The target is a Sel1 repeat-containing protein from Pseudomonadota.

Target sequence: MLRRLSFCMLLLAGAVNAAPIDDALRQYDGGQYEVAAKQLAPLAEGGNAVAQERLAVMYFYGRGVPEDEDKALQWARRSADQGNLDAMYFIGNMYVFGDRLPKSVQDPDQEAARWYFEAARKGHADAEYGLGLLFLAGKGVVQDQEEAMRWIRSAADHGHAGARSFLGGPKGAGH

Starting nanobody (VHH), numbered sequentially rather than by an antibody scheme: DVQLVESGGGLVQPGGSLRLSCAASESLLSLGRMAWYRQGPGEQRELVAVIASELLSNYADSVKGRFTISRDNAKNMVYLLMSNLRPEDTAVYYCNRPRREPWGQGTQVTVSS

Computed backbone of the complex, before any changes:
């Protein structure tokens, strides 16, 4: 009885003080973007990879901070260098959808495919689906329907709703 | 100069749907990536959705699963189908190439009960 009560109190105490990152993410999810940015900035500077990825997203979309693609890429790269798969996927998105890419980048779609692949080979479902769509379109890679379908099926197996919808559509009807 | 004209806004109840349209004065193939932005009262303009091709699109987390961006290259039209609208979606919506100026007049979407 007493040991279980002590364990419960330690868990409650830990939960109350556990993670400034969790509070910052709650502020973000609640739409308090300026507050979230103020909380995420010191965590990102301190090396928190999740904070770095979220701050990058905020700079890319202009949420709680002025839109800044250069800062978005810088924060995303720092997060990805720590192995954050969401950051690798996000960098891929920046190359597909961004406008102010470094002028040294000759083929942004090829860079997107490389970053999607880094996350996808470790099972990141959004990156698997993104990479599959690049193969389907021949953007940044040589067009290859069989390779595309392998990645899309893998994304579906990892729970990607868009990939499951894609596979349940006309593709199975013999196109 | 590229002219981008937004339309289709209006007053809608929570849970309702609207389809926004954006007419471009030039070929969408020539323009490349197209986007919808929104700016709520007292808020910064934010990117809502972006489309690079008929198959390649992405969304802000706040609208993923509810909004669909699409394009009709033959008609030089970009669309935003908004479903399950919430009061927080109330904003002026703008069509543009990502991060480009100038901005058009936009189209007002108001979600109120």
């Amino acid at each position: 009885m007493l040991r279980r009560l002590s364990f419960c109190m330690l868990l409650l105490a830990g939960a109350v003080n556990a993670a400034p990152i969790d509070d910052a993410l709650r502020q973000y999810d609640g739409g308090q973007y300026e507050v979230a940015a103020k909380q995420l900035a010191p965590l990102a500077e301190g090396g928190n990879a999740v904070a770095q990825e979220r701050l990058a997203v905020m700079y890319f979309y202009g949420r709680g901070v002025p839109e800044d693609e250069d800062k978005a890429l810088q924060w995303a790269r720092r997060s990805a260098d720590q192995g954050n798969l969401d950051a690798m996927y996000f960098i891929g998105n920046m190359y597909v959808f961004g406008d102010r890419l470094p002028k040294s980048v000759q083929d942004p779609d090829q860079e997107a495919a490389r970053w999607y692949f880094e996350a996808a080979r470790k099972g990141h479902a959004d990156a698997e689906y993104g990479l599959g769509l690049l193969f389907l379109a021949g953007k940044g890679v040589v067009q290859d329907q069989e390779e595309a379908m392998r990645w899309i099926r893998s994304a579906a197996d990892h729970g990607h709703a868009g990939a499951r919808s894609f596979l349940g559509g006309p593709k199975g009807a013999g196109h | 100069d590229v002219q981008l004209v937004e339309s289709g806004g209006g007053l809608v109840q929570p849970g309702g749907s609207l389809r926004l349209s954006c007419a471009a004065s030039e070929s969408l193939l020539s323009l490349g990536r197209m986007a919808w932005y929104r700016q709520g009262p007292g808020e910064q303009r934010e990117l809502v959705a972006v489309i690079a091709s008929e198959l390649l699109s992405n969304y802000a987390d706040s609208v993923k699963g509810r909004f669909t961006i699409s394009r009709d290259n033959a008609k030089n039209m970009v669309y935003l189908l908004m479903s399950n609208l919430r009061p927080e979606d109330t904003a002026v919506y703008y069509c543009n190439r990502p991060r480009r100026e100038p901005w058009g007049q936009g189209t007002q979407v108001t979600v109120s009960s």

All structures and outcomes here come from computation, not from measurement.

The first variant puts histidine in place of the binder's Ser57, proline in place of Asn58 and isoleucine in place of Arg100. The result is a large predicted loss against the starting design, which is the reference until a variant beats it. In CDR2, Ser57 grazes target Phe97 and Asn58 rests against it, while Arg100 in CDR3 forms a salt bridge with target Asp99. The variant cannot be placed reliably on the target. Proline may distort the backbone and isoleucine cannot pair with an acid, but these effects are not separable.

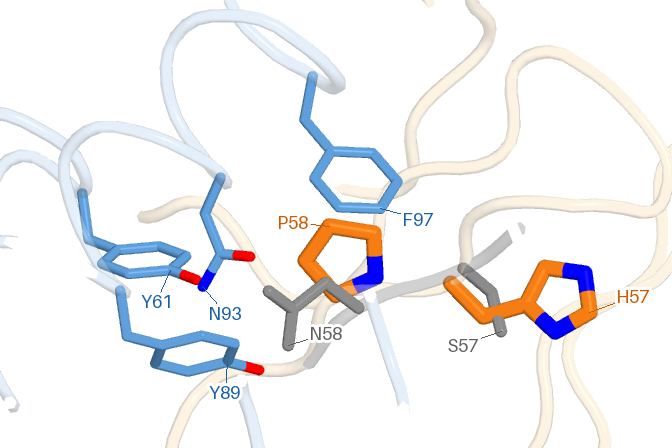
Proline in place of Asn58 and histidine in place of Ser57, overlaid on the reference pose near target Tyr61 and Phe97, with old side chains gray, new ones orange and target residues blue. Dashes in these pictures mark polar contacts in a single prediction; a bond that most other predictions lack is treated as absent in the text.

With tyrosine in place of Val50, the modelled interface deteriorates. This CDR2 valine lies against target Phe97, a good match between a compact aliphatic group and an aromatic ring. Tyrosine may be too large for the space, though there is no dependable pose to confirm that.

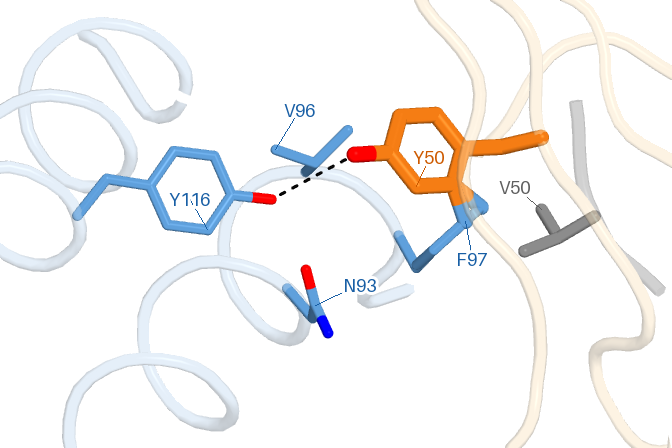
Tyrosine in place of Val50, with target Asn93, Val96, Phe97 and Tyr116.

Asparagine in place of Leu55, also in CDR2, brings a large predicted loss. The leucine only brushes target Leu133 and Leu136, yet without it the binder's placement becomes uncertain. A polar amide is plausibly a poor neighbor for two leucines, but such light contacts do not explain the size of the drop.

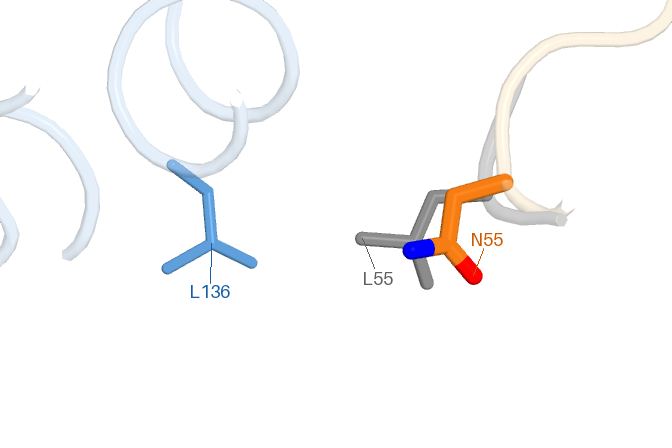
Asparagine in place of Leu55, near target Leu136.

Combining asparagine in place of Ser57, tyrosine in place of Arg99 and lysine in place of Arg100 makes the modelled interface deteriorate sharply. In the reference, Arg99 of CDR3 forms salt bridges with target Glu67 and Glu69, donates a hydrogen bond to the backbone of target Phe60, and lies against the target's own Arg100. Tyrosine has no positive charge to offer those glutamates. That is a likely cause, although the variant has no trustworthy pose and its other substitutions may contribute.

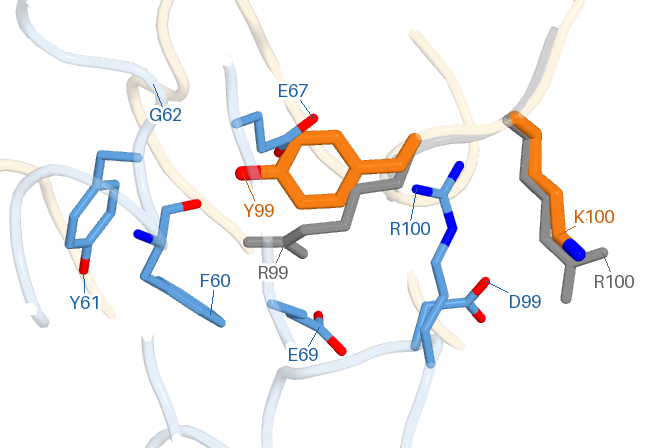
Tyrosine in place of Arg99 and lysine in place of Arg100, overlaid on the reference pose near target Glu67, Glu69 and Asp99.

Isoleucine in place of Arg99, on its own, gives a predicted loss. No convincing complex emerges, but the effect now belongs to this one position. A branched hydrocarbon can supply neither the salt bridges nor the hydrogen bond, so it presumably leaves the target's acidic patch without a partner.

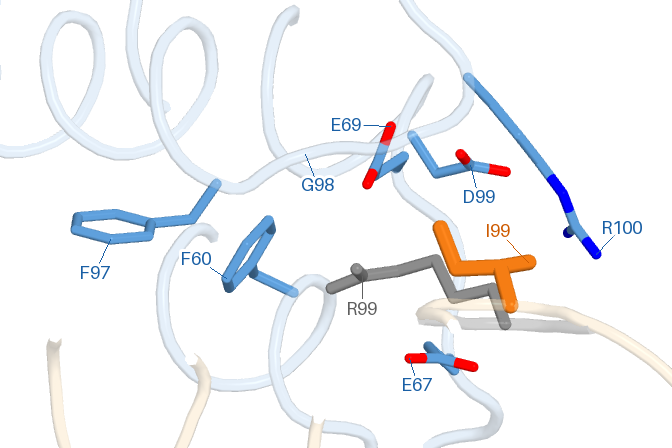
Isoleucine in place of Arg99, overlaid on the reference pose beside target Phe60, Glu67 and Glu69.

Glutamine in place of Pro98 leaves the modelled interface about level. The CDR3 proline skims target Phe97 and Asp99, whereas glutamine hydrogen-bonds to the Phe97 backbone and presses against Asp99. Meanwhile, binder Arg99 stops packing against target Glu69, and binder Arg100 loses its salt bridge to Asp99. The new contacts seem to be paid for by the neighbors, and the substitution is not kept.

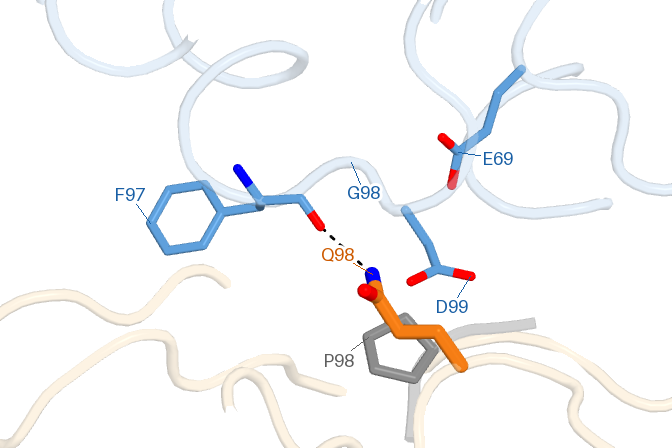
Glutamine in place of Pro98, with target Glu69, Phe97 and Asp99.

A predicted loss follows from isoleucine in place of Ser57. Serine has only a glancing contact with target Phe97, and the variant cannot be positioned with confidence, so the contacts leave the cause open. Being near an aromatic ring is evidently not enough reason to make a residue hydrophobic.

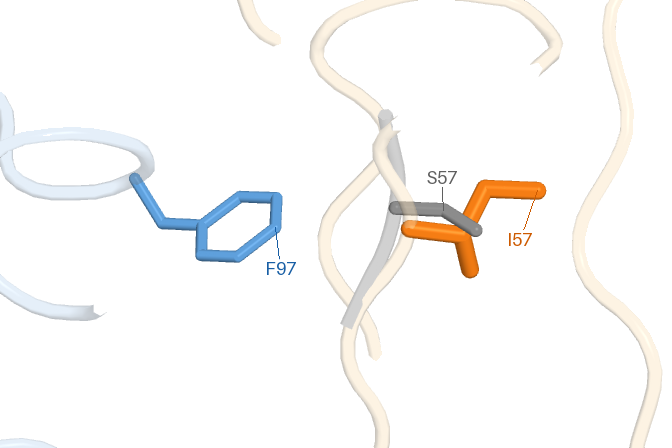
Isoleucine in place of Ser57, near target Phe97.

The next variant has tryptophan in place of Asn58, lysine in place of Arg99 and methionine in place of Arg100. The predicted loss is large, and no reliable pose is found. Tryptophan adds considerable bulk beside target Phe97, lysine shortens the reach toward the target Phe60 backbone, and methionine removes the charge facing target Asp99. Any of these could matter. The starting design remains the reference.

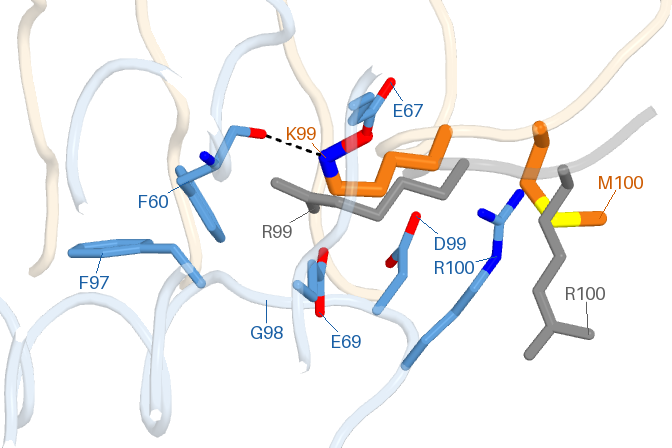
Lysine in place of Arg99 and methionine in place of Arg100, with target Phe60, Glu67, Glu69 and Asp99.

With lysine in place of Arg33 in CDR1, the modelled interface improves greatly. Arginine lies against target Phe97, hydrogen-bonds to the backbones of target Val96 and Gly98, and forms a salt bridge with target Asp99. Lysine retains only the Phe97 and Gly98 contacts, while binder Asn58 picks up a hydrogen bond to target Tyr61. The contacts at position 33 do not explain the gain by themselves. Perhaps the slimmer side chain lets the surrounding surface settle better. This variant becomes the reference.

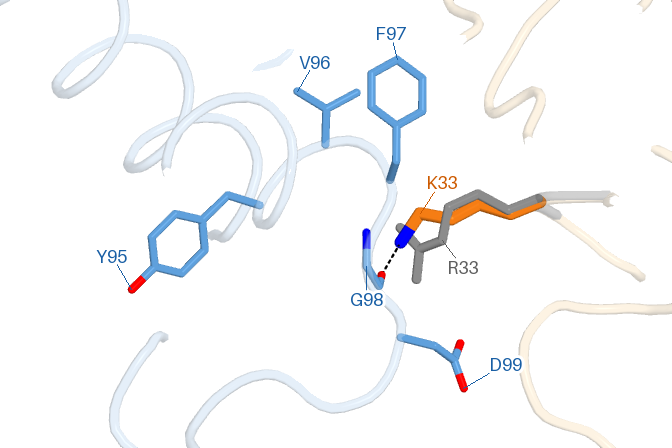
Lysine in place of Arg33, with target Val96, Phe97, Gly98 and Asp99.

Tyrosine in place of Leu55 produces a predicted loss. In the new reference, Leu55 sits against target Leu136, and tyrosine does too, but the hydrogen bond between binder Asn58 and target Tyr61 disappears. The larger ring finds no extra partner and may nudge CDR2 out of position.

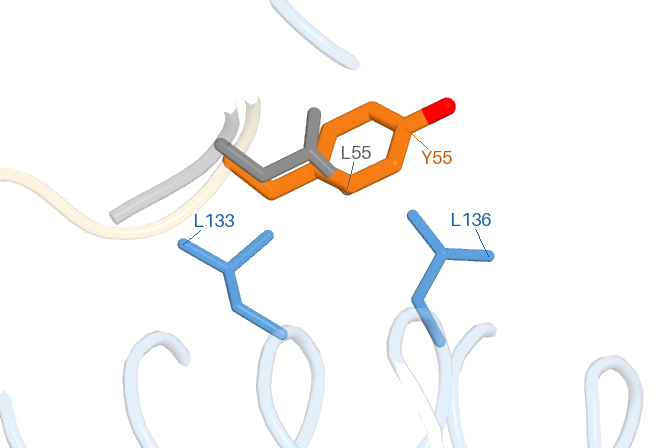
Tyrosine in place of Leu55, beside target Leu133 and Leu136.

Alanine in place of Asn58 produces a predicted gain. The reference asparagine hydrogen-bonds to target Tyr61 and Asn93 as well as leaning on target Phe97, and alanine keeps just the Phe97 contact. An amide must shed water to enter an interface, and its hydrogen bonds do not always repay that cost, so a methyl group may suit this spot better. Ala58 joins Lys33 in the reference.

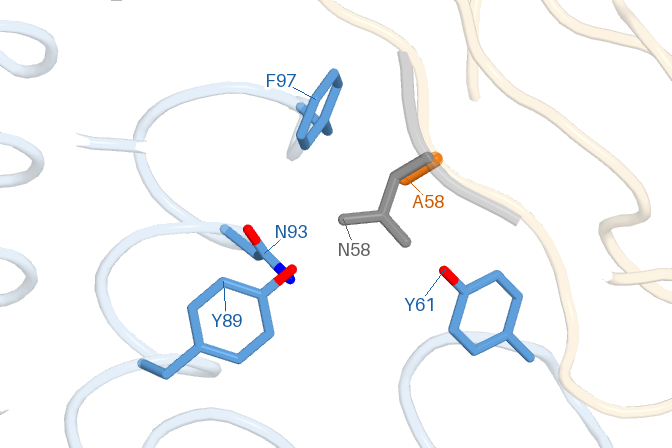
Alanine in place of Asn58, with target Tyr61, Asn93 and Phe97.

When isoleucine in place of Val50 comes together with glycine in place of Ser57 and asparagine in place of Tyr59, the modelled interface deteriorates severely. Positions 50 and 57 meet target Phe97 much as before, but position 59 loses its backbone hydrogen bond to target Tyr61. In the binder's framework, Leu47 also loses its backbone-to-backbone hydrogen bond with Tyr61 and its packing against target Phe60. This suggests that the binding face has shifted, though no single substitution can be blamed.

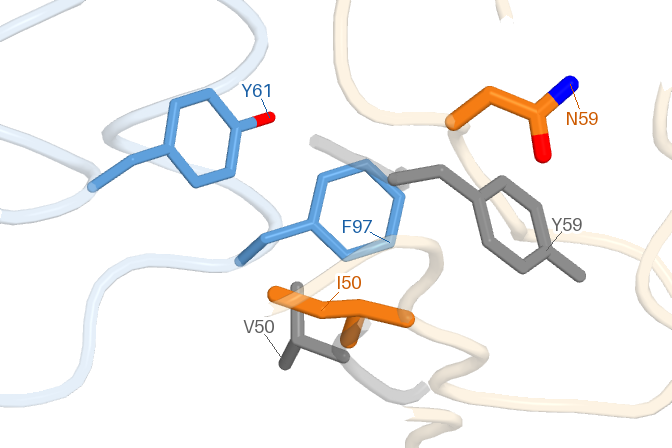
Isoleucine in place of Val50 and asparagine in place of Tyr59, with target Tyr61 and Phe97.

Arginine in place of Ser30 makes essentially no difference to the prediction. Neither side chain at this CDR1 position holds a lasting contact with the target, so the added charge has no apparent partner. The reference keeps its serine.

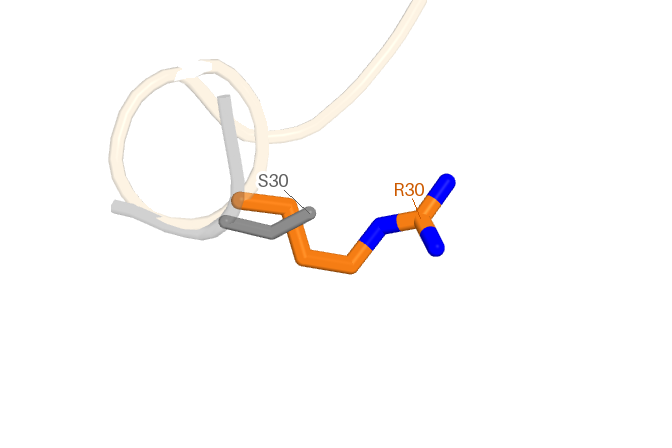
Arginine in place of Ser30, with no target residue near enough to be drawn.

Lysine in place of Arg99, this time alone, causes a large predicted loss. Lysine preserves the salt bridges to target Glu67 and Glu69, but lacks the hydrogen bond to the target Phe60 backbone and brings its positive charge close to the target's Arg100. Elsewhere, binder Pro98 settles against target Asp99, while binder Leu55 loses its packing with target Leu136. Charge alone appears insufficient here, and arginine's longer reach and branched hydrogen-bonding tip probably matter too. The same exchange helps at position 33, so whether a substitution is conservative depends on its surroundings.

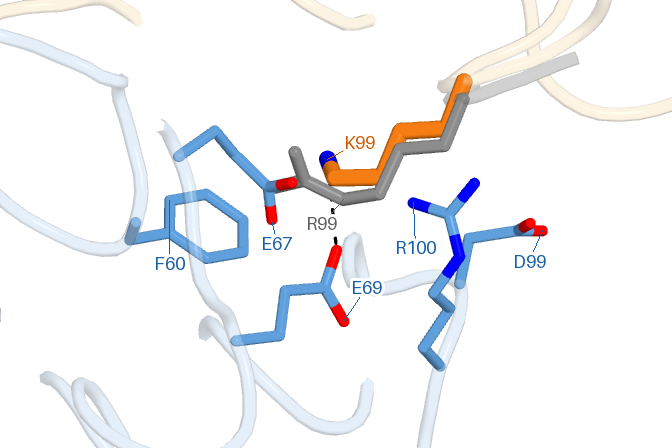
Lysine in place of Arg99, with the target's Phe60, Glu67, Glu69 and Arg100.

With methionine in place of Leu55, the modelled interface deteriorates markedly. Methionine maintains the contact with target Leu136 and also reaches target Phe166, so the contacts do not account for the result. Since asparagine and tyrosine lose here as well, the position may need leucine's particular shape in addition to its hydrophobicity.

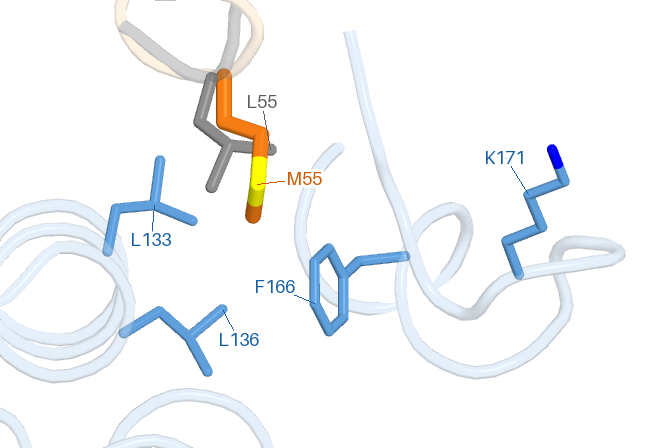
Methionine in place of Leu55, with target Leu133, Leu136 and Phe166.

Another variant combines alanine in place of Leu29, threonine in place of Ser57 and arginine in place of Tyr59, for a predicted gain. Little changes at those sites: position 29 in CDR1 still has no stable target contact, position 57 still grazes target Phe97, and position 59 keeps its backbone hydrogen bond to target Tyr61. Binder Leu55, however, moves its packing from target Leu136 to Leu133. A subtle repositioning is possible, but the contacts do not reveal which substitution helps. All three are carried forward.

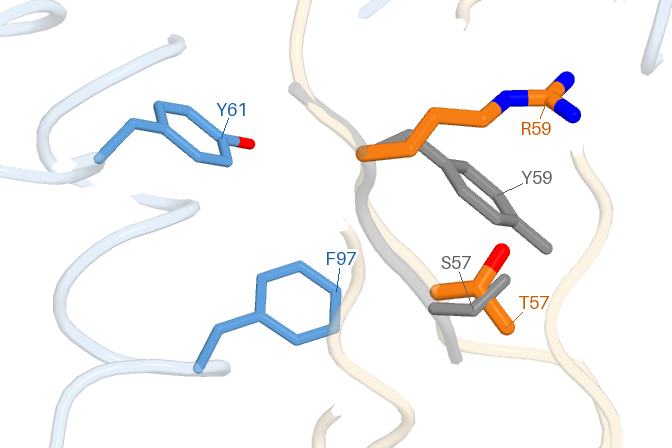
Arginine in place of Tyr59 and threonine in place of Ser57, with target Tyr61 and Phe97.

That variant is the best design overall. It carries Ala29, Lys33, Thr57, Ala58 and Arg59, and shows a large predicted gain over the start, with a confidently modelled interface.

Final sequence: DVQLVESGGGLVQPGGSLRLSCAASESLASLGKMAWYRQGPGEQRELVAVIASELLTARADSVKGRFTISRDNAKNMVYLLMSNLRPEDTAVYYCNRPRREPWGQGTQVTVSS

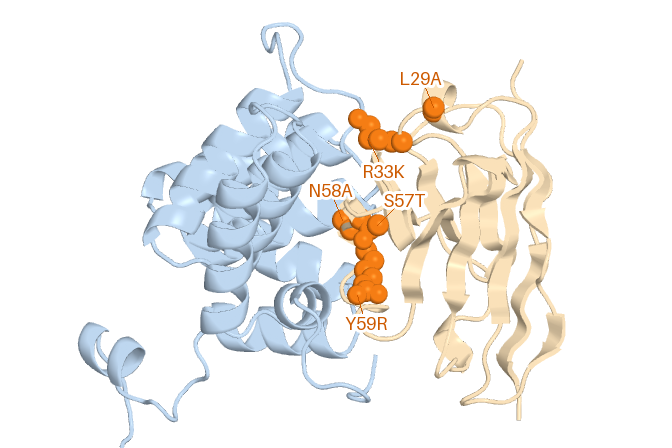
The whole final complex, with the target pale blue, the binder pale orange and the side chains that differ from the start as orange spheres.

The predictions favor a binder that surrounds target Phe97 with small to medium nonpolar side chains, here Val50, Ala52, Leu56 and Ala58. They prefer lysine to arginine at binder position 33, where it meets the same ring and the target Gly98 backbone. Binder Leu56 also extends to target Leu133, Leu134 and Lys139, and next to it Leu55 outperforms every replacement tried.

Around target Phe60 and Tyr61, the favored arrangement uses packing from binder Leu47 and Ala60, with backbone hydrogen bonds from positions 47 and 59. Complementary charges complete the modelled interface. Binder Arg99 engages target Glu67, Glu69 and the Phe60 backbone, while binder Asp61, untested by substitution, pairs with target Arg63 and hydrogen-bonds to target Tyr28.

The predictions argue against replacing binder Arg99 or Leu55, even with similar residues, and against tyrosine at position 50 or isoleucine at 57. They also disfavor a combination that disturbs the backbone pairing with target Tyr61. Extra contacts alone are a poor guide on this surface, where both single substitutions that bring a predicted gain make a side chain smaller.